Redesigning a nanobody against a DUF2589 protein

The target is a DUF2589 domain-containing protein from Sterolibacterium.

Target sequence: MSHDHAAAQQDERSFKNEFMQILHTMTIPMFHEFASDARGNGFPADSGEGLDEQGNPYVRVRFILDRRATLDSQPENECTLVFKGLLAEEKIDIHAAYDQRPGKEAAYHETLEIQMINQLGLEDQLTDFLSAAMACRKGEAVPLRKREERAQAAAGQPPAASAASAAATLPAEPQPITIVWKNREKKAG

Starting nanobody, numbered sequentially along the chain: QVQLVESGGGSVQAGGSLRLSCAASGSTSSIKMMGWFRQAPGKEREGVAALLDGGVMTYYANSVKGRFTVSLDNAKNTVYLQMNSLKPEDTALYYCAASQYIAVRKSNPERYQYWGQGTQVTVSA

Computed backbone of the complex, before any changes:
Amino acid sequence: MSHDHAAAQQDERSFKNEFMQILHTMTIPMFHEFASDARGNGFPADSGEGLDEQGNPYVRVRFILDRRATLDSQPENECTLVFKGLLAEEKIDIHAAYDQRPGKEAAYHETLEIQMINQLGLEDQLTDFLSAAMACRKGEAVPLRKREERAQAAAGQPPAASAASAAATLPAEPQPITIVWKNREKKAG
Amino acid sequence: QVQLVESGGGSVQAGGSLRLSCAASGSTSSIKMMGWFRQAPGKEREGVAALLDGGVMTYYANSVKGRFTVSLDNAKNTVYLQMNSLKPEDTALYYCAASQYIAVRKSNPERYQYWGQGTQVTVSA
């Protein structure tokens, strides 16, 4: 009994330290660069970090594909991507919202093991986020990278020296990626 | 399945202008990102400008901001690089590149599947 509780607390603390290292070395700078590029093109955008109600750390990037807008002026047209560490579950939660208008919601949600996170995968998440946001603005089908390609890359990750080139460059099996609606928007307080 | 042909290179004096063209043919409707790269002798290939999703977003290297402009003529499937206020350090072989995918690392050549053979730009002092 006590060994299981101590091991779980040790594992959660180890997960949190590893997650925070990923945030500081990869996610924060990559989300900041995305927001900077969007702003350089005249779109309202920002990025930032925070904690949710359960104390889970996250990084968020948001933008509006309307150069006439300012942040918070079109909340239903806001595109957001949140990268969160679920400390109790020791998993990564990735949530993207491309359209938040009632009846037209378009979103994506994925839960990953921390070992699946690397720079190429984060580039894929940001790429999918941008592509889907653009497609929603055009009224087009939302194009996402093939889920099997991402799952294959994450699952078969070899040693660090060759992992990115082997896993990330195998787009040989084109299959559609299904967008999953999430109605789990929670409000603080 | 996509072929890219650059043109418009040549020699100019410092302060001059050139317009490079990149004509795309083949399965061009699948292209989501176009980029211009350059490589001077003895240096690594570097991204100069990029155009995403028909021009919704553009990117410029800091060394060319305000001097270079990337644009697209959809009717001709041609991307242009207008280069103004040219400097001797702009001397390089310029390449056009295309990708079927948008990538946030627009200046990374590994993100592009199709490449032209390049056009030389020489800027004399």

All structures and outcomes here are computed predictions, so real binding may differ.

1. The first variant makes I102->F and R111->N in the nanobody's CDR3. I102 rests against L130 on a target helix, and R111 forms a salt bridge with the target's E123. The pair is predicted to be deleterious and is dropped. F102 lies against the target's S131 and M134 instead, while N111 makes no lasting contact. Either the bulkier ring or the lost charge could be responsible.

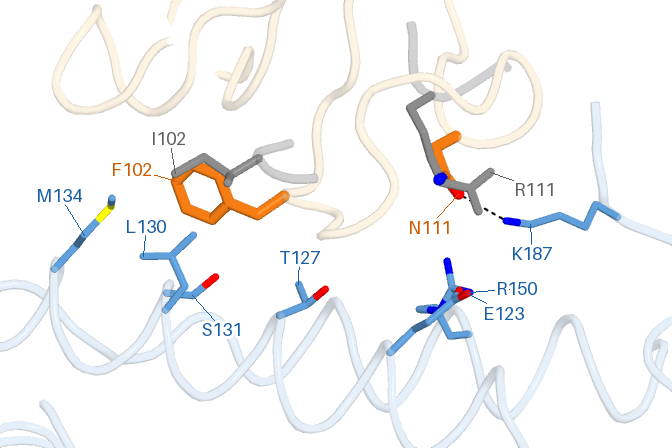
I102->F and R111->N near target E123, L130, S131 and M134, with old side chains gray, new ones orange and target residues blue. The close-ups each come from a single predicted structure, whose polar contacts are dashed; the text goes by what most predictions agree on, which may be fewer bonds.

2. M57->F and T58->L alter CDR2. M57 nestles among the target's A38, N41, F43, L130 and M134, and T58 makes a backbone hydrogen bond to N41. The predicted effect is neutral, so the starting design stays. In a shifted pose, F57 keeps those neighbors and adds the target's L65, L58 keeps the bond, and nanobody R105 pairs with target E33. The site seems to accommodate a nonpolar ring without profiting from it.

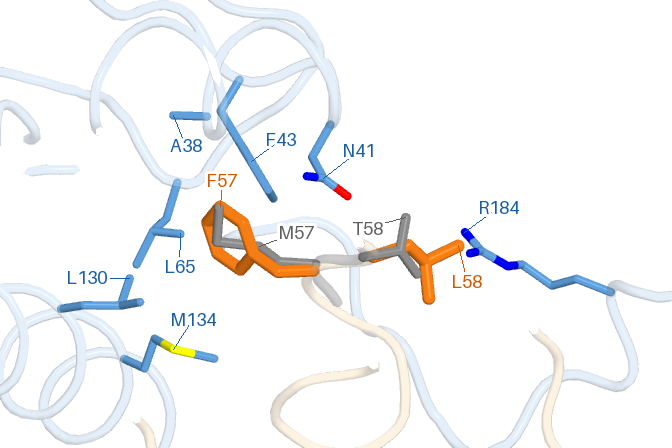
M57->F and T58->L near target N41, F43 and L65, with the old binder overlaid on the new pose.

3. Next come D53->T in CDR2 and R111->H. D53 touches the target's M134 and forms a salt bridge with K138, while R111 pairs with target E123. This variant is predicted to be strongly deleterious and is discarded. It cannot be placed reliably on the target, so its contacts are unknown, though removing charge from both loops may be the problem.

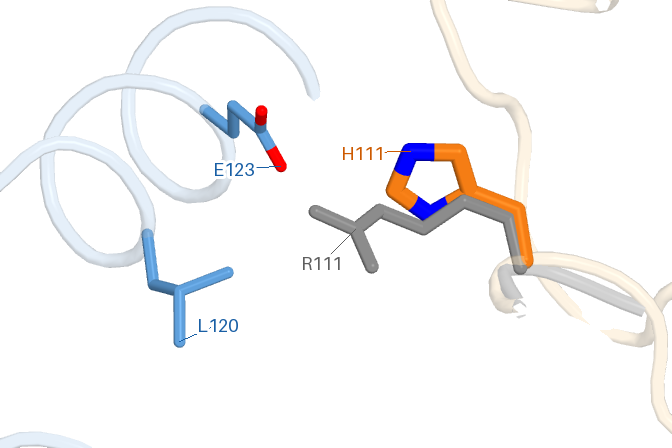
R111->H near target L120 and E123, overlaid on the earlier pose.

4. This variant combines D53->S, M57->E, Y101->F and R111->S. D53 and R111 hold their salt bridges, M57 fills its largely nonpolar site, and Y101 in CDR3 grazes the target's R145 and K146. The set is rejected, predicted to be strongly deleterious. No dependable pose emerges. A carboxylate near the target's F43 and L130 is plausibly costly, but its effect cannot be separated from the rest.

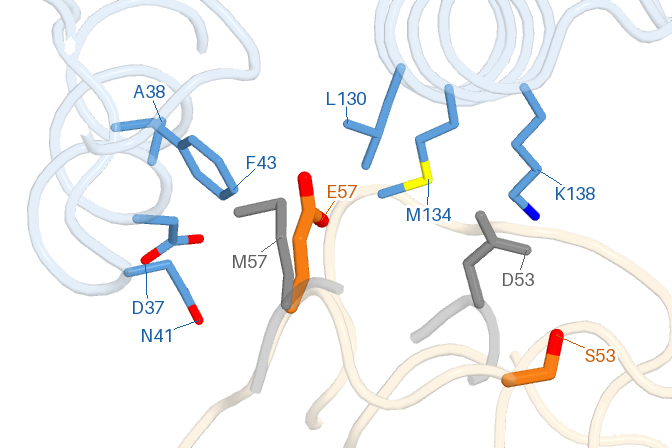
M57->E and D53->S near target F43, L130, M134 and K138, overlaid on the earlier pose.

5. V104->P and R111->Q both fall in CDR3. V104 sits against the target's helical residues F34, E123 and L126, and R111 pairs with that same glutamate. Together they are predicted to be strongly deleterious, and neither is kept. The pose is unresolved. Proline restricts the backbone and lacks an amide hydrogen, so it may distort the loop where it meets the helices.

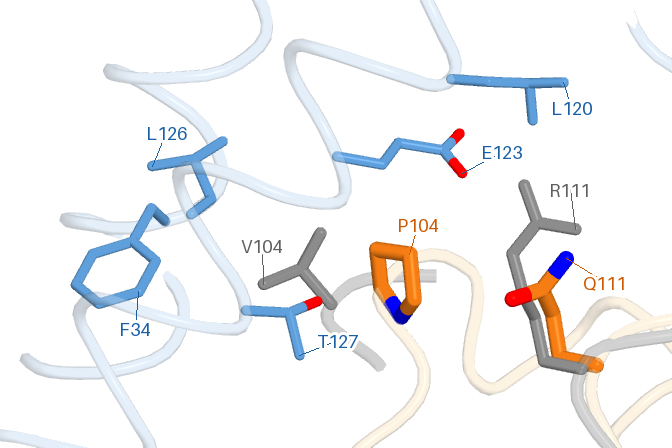
V104->P and R111->Q near target F34, E123 and L126, overlaid on the earlier pose.

6. T58->N replaces the residue whose backbone bonds to target N41, and R105->I replaces a CDR3 arginine that lies along target E123 and forms a salt bridge with it. The prediction is strongly deleterious, leaving the starting design in place. There is no trustworthy pose to inspect. Since a backbone bond can survive a side-chain swap, the lost arginine is the likelier cause.

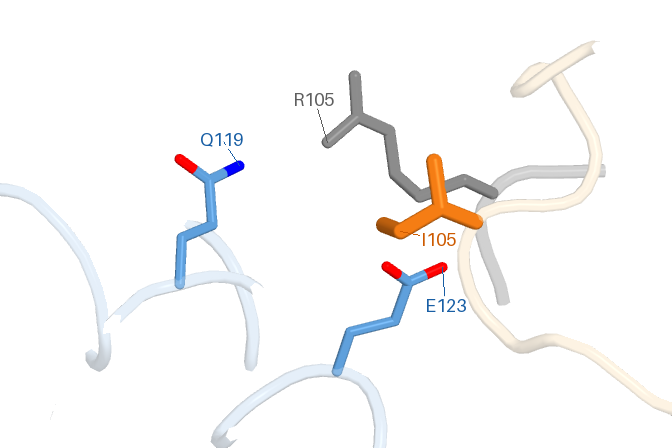
R105->I beside target Q119 and E123.

7. L52->I, D53->Y and V56->R cluster in CDR2. L52 brushes target L130, D53 pairs with target K138, and V56 leans on the target's F43 and M134 while making a backbone hydrogen bond to R67. Predicted to be strongly deleterious, the variant is set aside. Its placement is uncertain, but removing an acid and adding an arginine near the target's K138 and R67 could create repulsion.

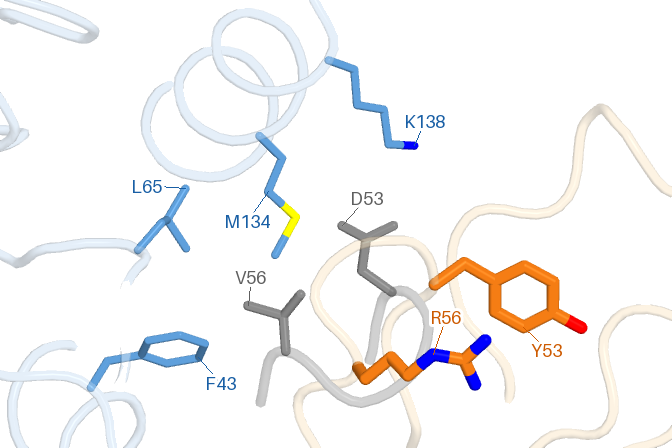
V56->R and D53->Y among target F43, L65, M134 and K138.

8. T58->V comes with S107->D in CDR3. T58 has its backbone bond to target N41, whereas S107 has no consistent partner. The pair is predicted to be beneficial and becomes the best design so far. V58 retains the bond, D107 makes no steady contact, and nanobody I102 loosens from target L130. These contacts do not explain the gain.

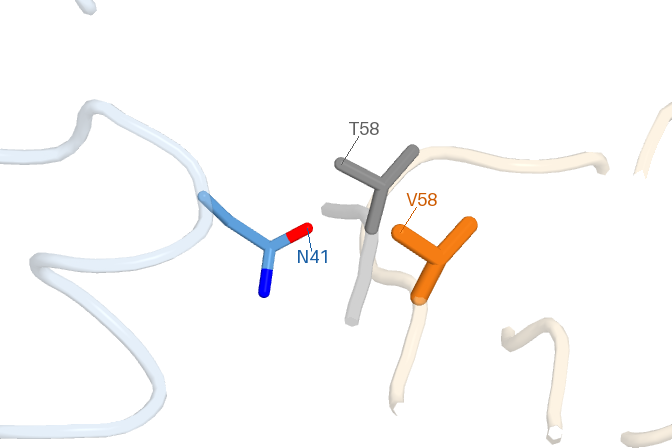
T58->V beside target N41.

9. On this new background come V104->G and R111->Y. V104 touches the target's F34, E123 and L126 and now makes a backbone hydrogen bond to T127, while R111 still pairs with E123. The result is predicted to be strongly deleterious and is not carried forward. No clear pose forms. Glycine may both empty the nonpolar contact and make the loop too flexible.

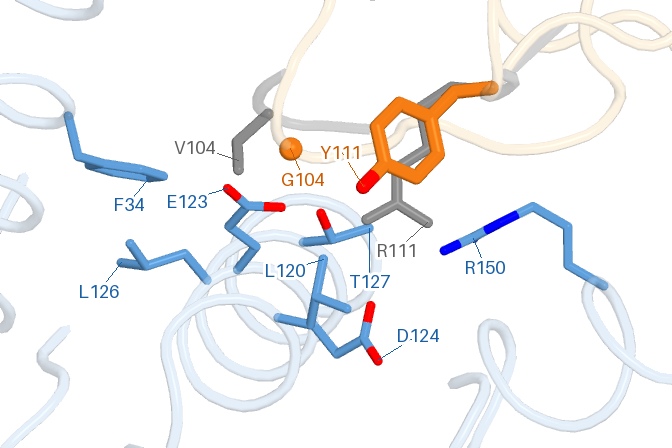
R111->Y and V104->G near target F34, E123, L126 and T127, overlaid on the earlier pose.

10. V56->W, M57->N and V58->Q rewrite a stretch of CDR2, alongside R111->T. The old stretch covers the target's A38, N41, F43, L130 and M134, and R111 reaches target E123. This combination is predicted to be strongly deleterious, so the best design so far stands. Without a reliable pose the cause is conjecture: tryptophan may crowd position 56, and asparagine may be too polar for 57.

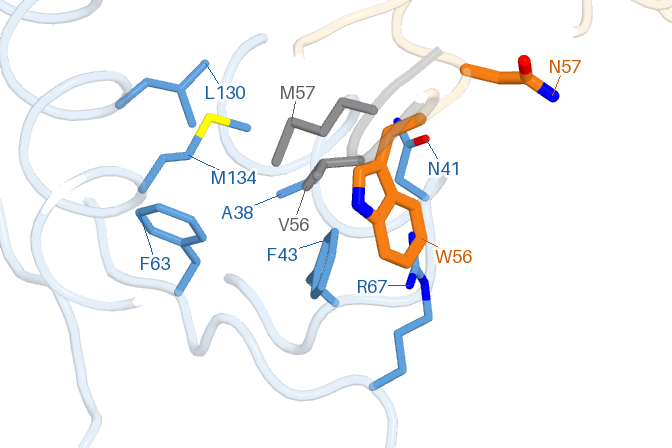
M57->N and V56->W near target N41, F43, R67 and M134, overlaid on the earlier pose.

11. Here the substitutions are D53->E, Y101->F, I102->V and R111->Y. D53 and R111 pair with target K138 and E123, Y101 skims target E149, and I102 lightly meets the target helix around L130. The variant is predicted to be deleterious and is dropped. The pose moves, with E53 keeping its salt bridge, F101 meeting target R145, V102 settling on L130 and Y111 only grazing E123. Nanobody K32, M57 and Y59 also gain contacts with target E140, F63 and D37, respectively. The contacts offer no clear explanation for the decline.

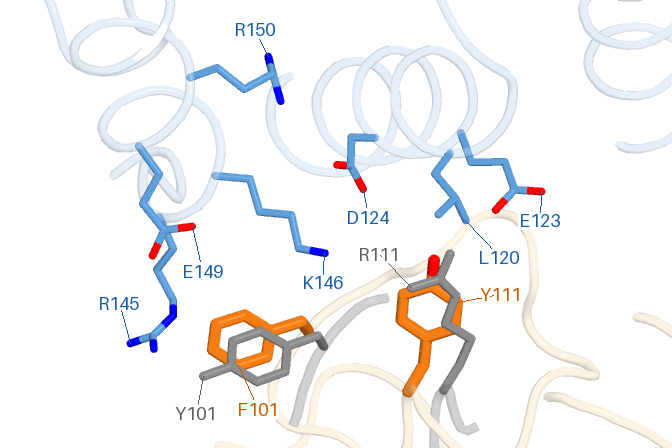
R111->Y and Y101->F near target E123, R145 and E149.

12. M57->G is joined by K106->Q and R111->K in CDR3. M57 contacts the target's A38, N41, L130 and M134, while K106 and R111 form salt bridges with target D37 and E123. The predicted effect is strongly deleterious, and nothing is kept. The nanobody has no well-defined placement, possibly because glycine leaves a gap where methionine spanned the target's helices.

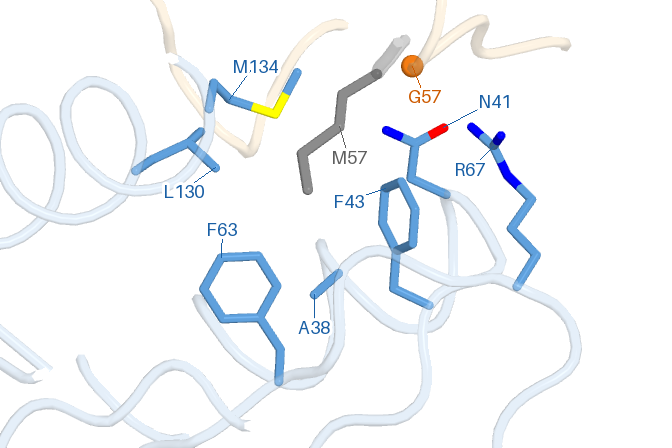
M57->G among target A38, N41, F43, L130 and M134.

13. K32->W in CDR1 accompanies D53->K and M57->Y. K32 sits near the like-charged target K138, D53 pairs with that lysine, and M57 lies between the target's helices. This set is predicted to be strongly deleterious and is discarded. New contacts cannot be assigned, but K53 would turn an attraction to K138 into repulsion, and tyrosine's hydroxyl may suit position 57 poorly.

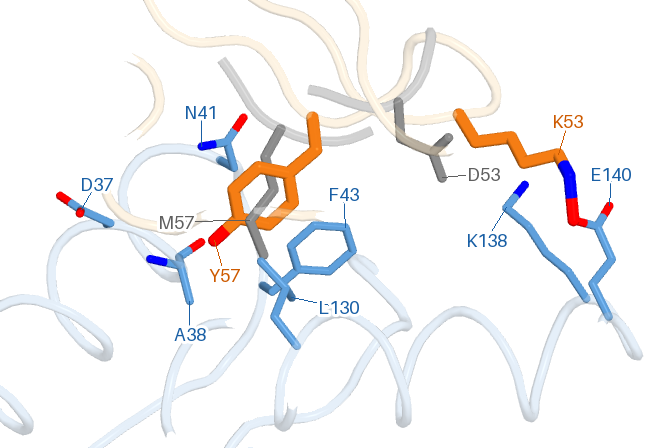
M57->Y and D53->K near target N41, F43, L130 and K138.

14. L52->I returns, now with Q100->P and A103->S in CDR3. L52 and A103 make only glancing contact with target L130 and T127, respectively, and Q100 has no steady partner. The combination is predicted to be beneficial, making it the best design so far. I52 presses against target M134, and nanobody Y59 settles on target D37. P100 remains unengaged, and S103 still just brushes T127. Better CDR2 packing or a stiffer CDR3 could contribute, though neither is tested alone.

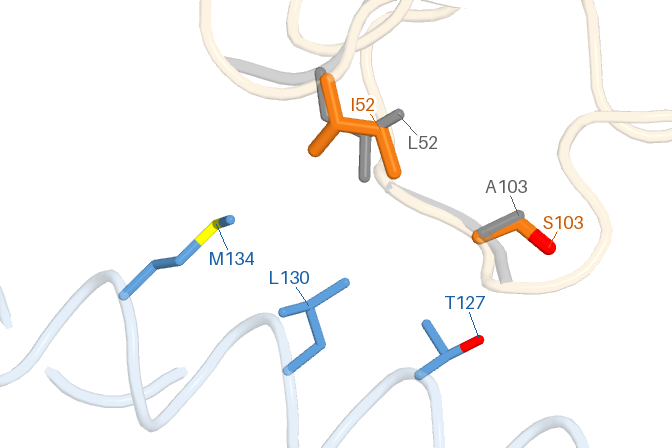
L52->I and A103->S near target T127, L130 and M134.

15. That design receives D53->E, K106->H, E110->G and R111->K. D53, K106 and R111 form salt bridges with the target's K138, D37 and E123, while E110 in CDR3 has no stable contact. The substitutions are predicted to be beneficial and are all kept. In a shifted pose, E53 holds on to target M134 and K138, and nanobody I102 regains target L130. H106 only grazes D37, and neither G110 nor K111 engages the target. The salt bridges from 106 and 111 thus appear dispensable here, perhaps because the longer acid and altered CDR3 permit a different fit.

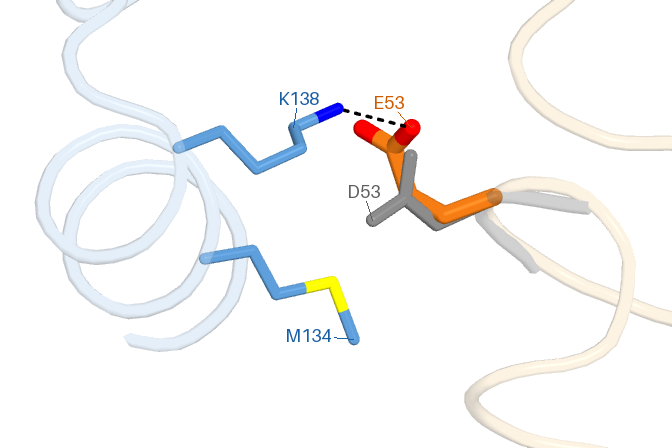
D53->E beside target M134 and K138, with the old binder overlaid on the new pose.

The best design overall carries L52->I, D53->E, T58->V, Q100->P, A103->S, K106->H, S107->D, E110->G and R111->K. It is predicted to be far better than the start, with a confidently modelled interface.

Final sequence: QVQLVESGGGSVQAGGSLRLSCAASGSTSSIKMMGWFRQAPGKEREGVAALIEGGVMVYYANSVKGRFTVSLDNAKNTVYLQMNSLKPEDTALYYCAASPYISVRHDNPGKYQYWGQGTQVTVSA

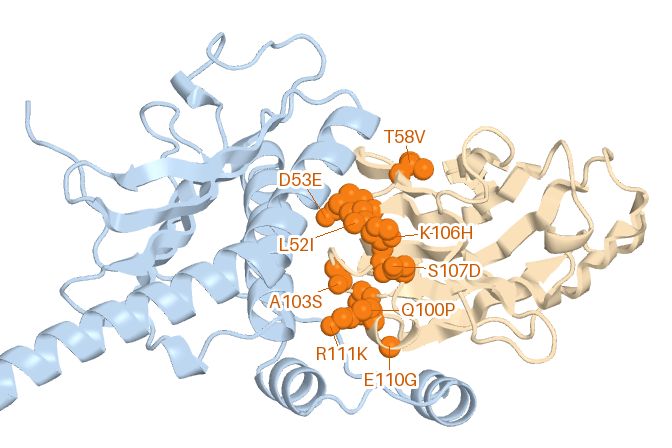
The final complex, with the target pale blue, the nanobody pale orange and side chains that differ from the start as orange spheres.

Against this target, the predictions favor a mostly nonpolar CDR2 with an acid at 53 facing target K138. Nanobody I52 and V56 cover target M134, while methionine at 57 sits against target A38, N41 and F43, where phenylalanine also seems tolerated. Backbone bonds from 56 and 58 reach target R67 and N41, and nanobody Y59 rests on target D37. In CDR3, the favored residues are I102 against target L130, V104 against target F34, L126 and T127, and the long, basic R105 along target E123.

The predictions argue against losing the acid at 53, placing bulky residues at 56, putting glycine or polar groups at 57, using glycine or proline at 104, and trading R105 for isoleucine. Most variants that replace R111 also fare poorly, although the final design does without its salt bridge. Because every variant combines substitutions, each of these preferences remains an inference.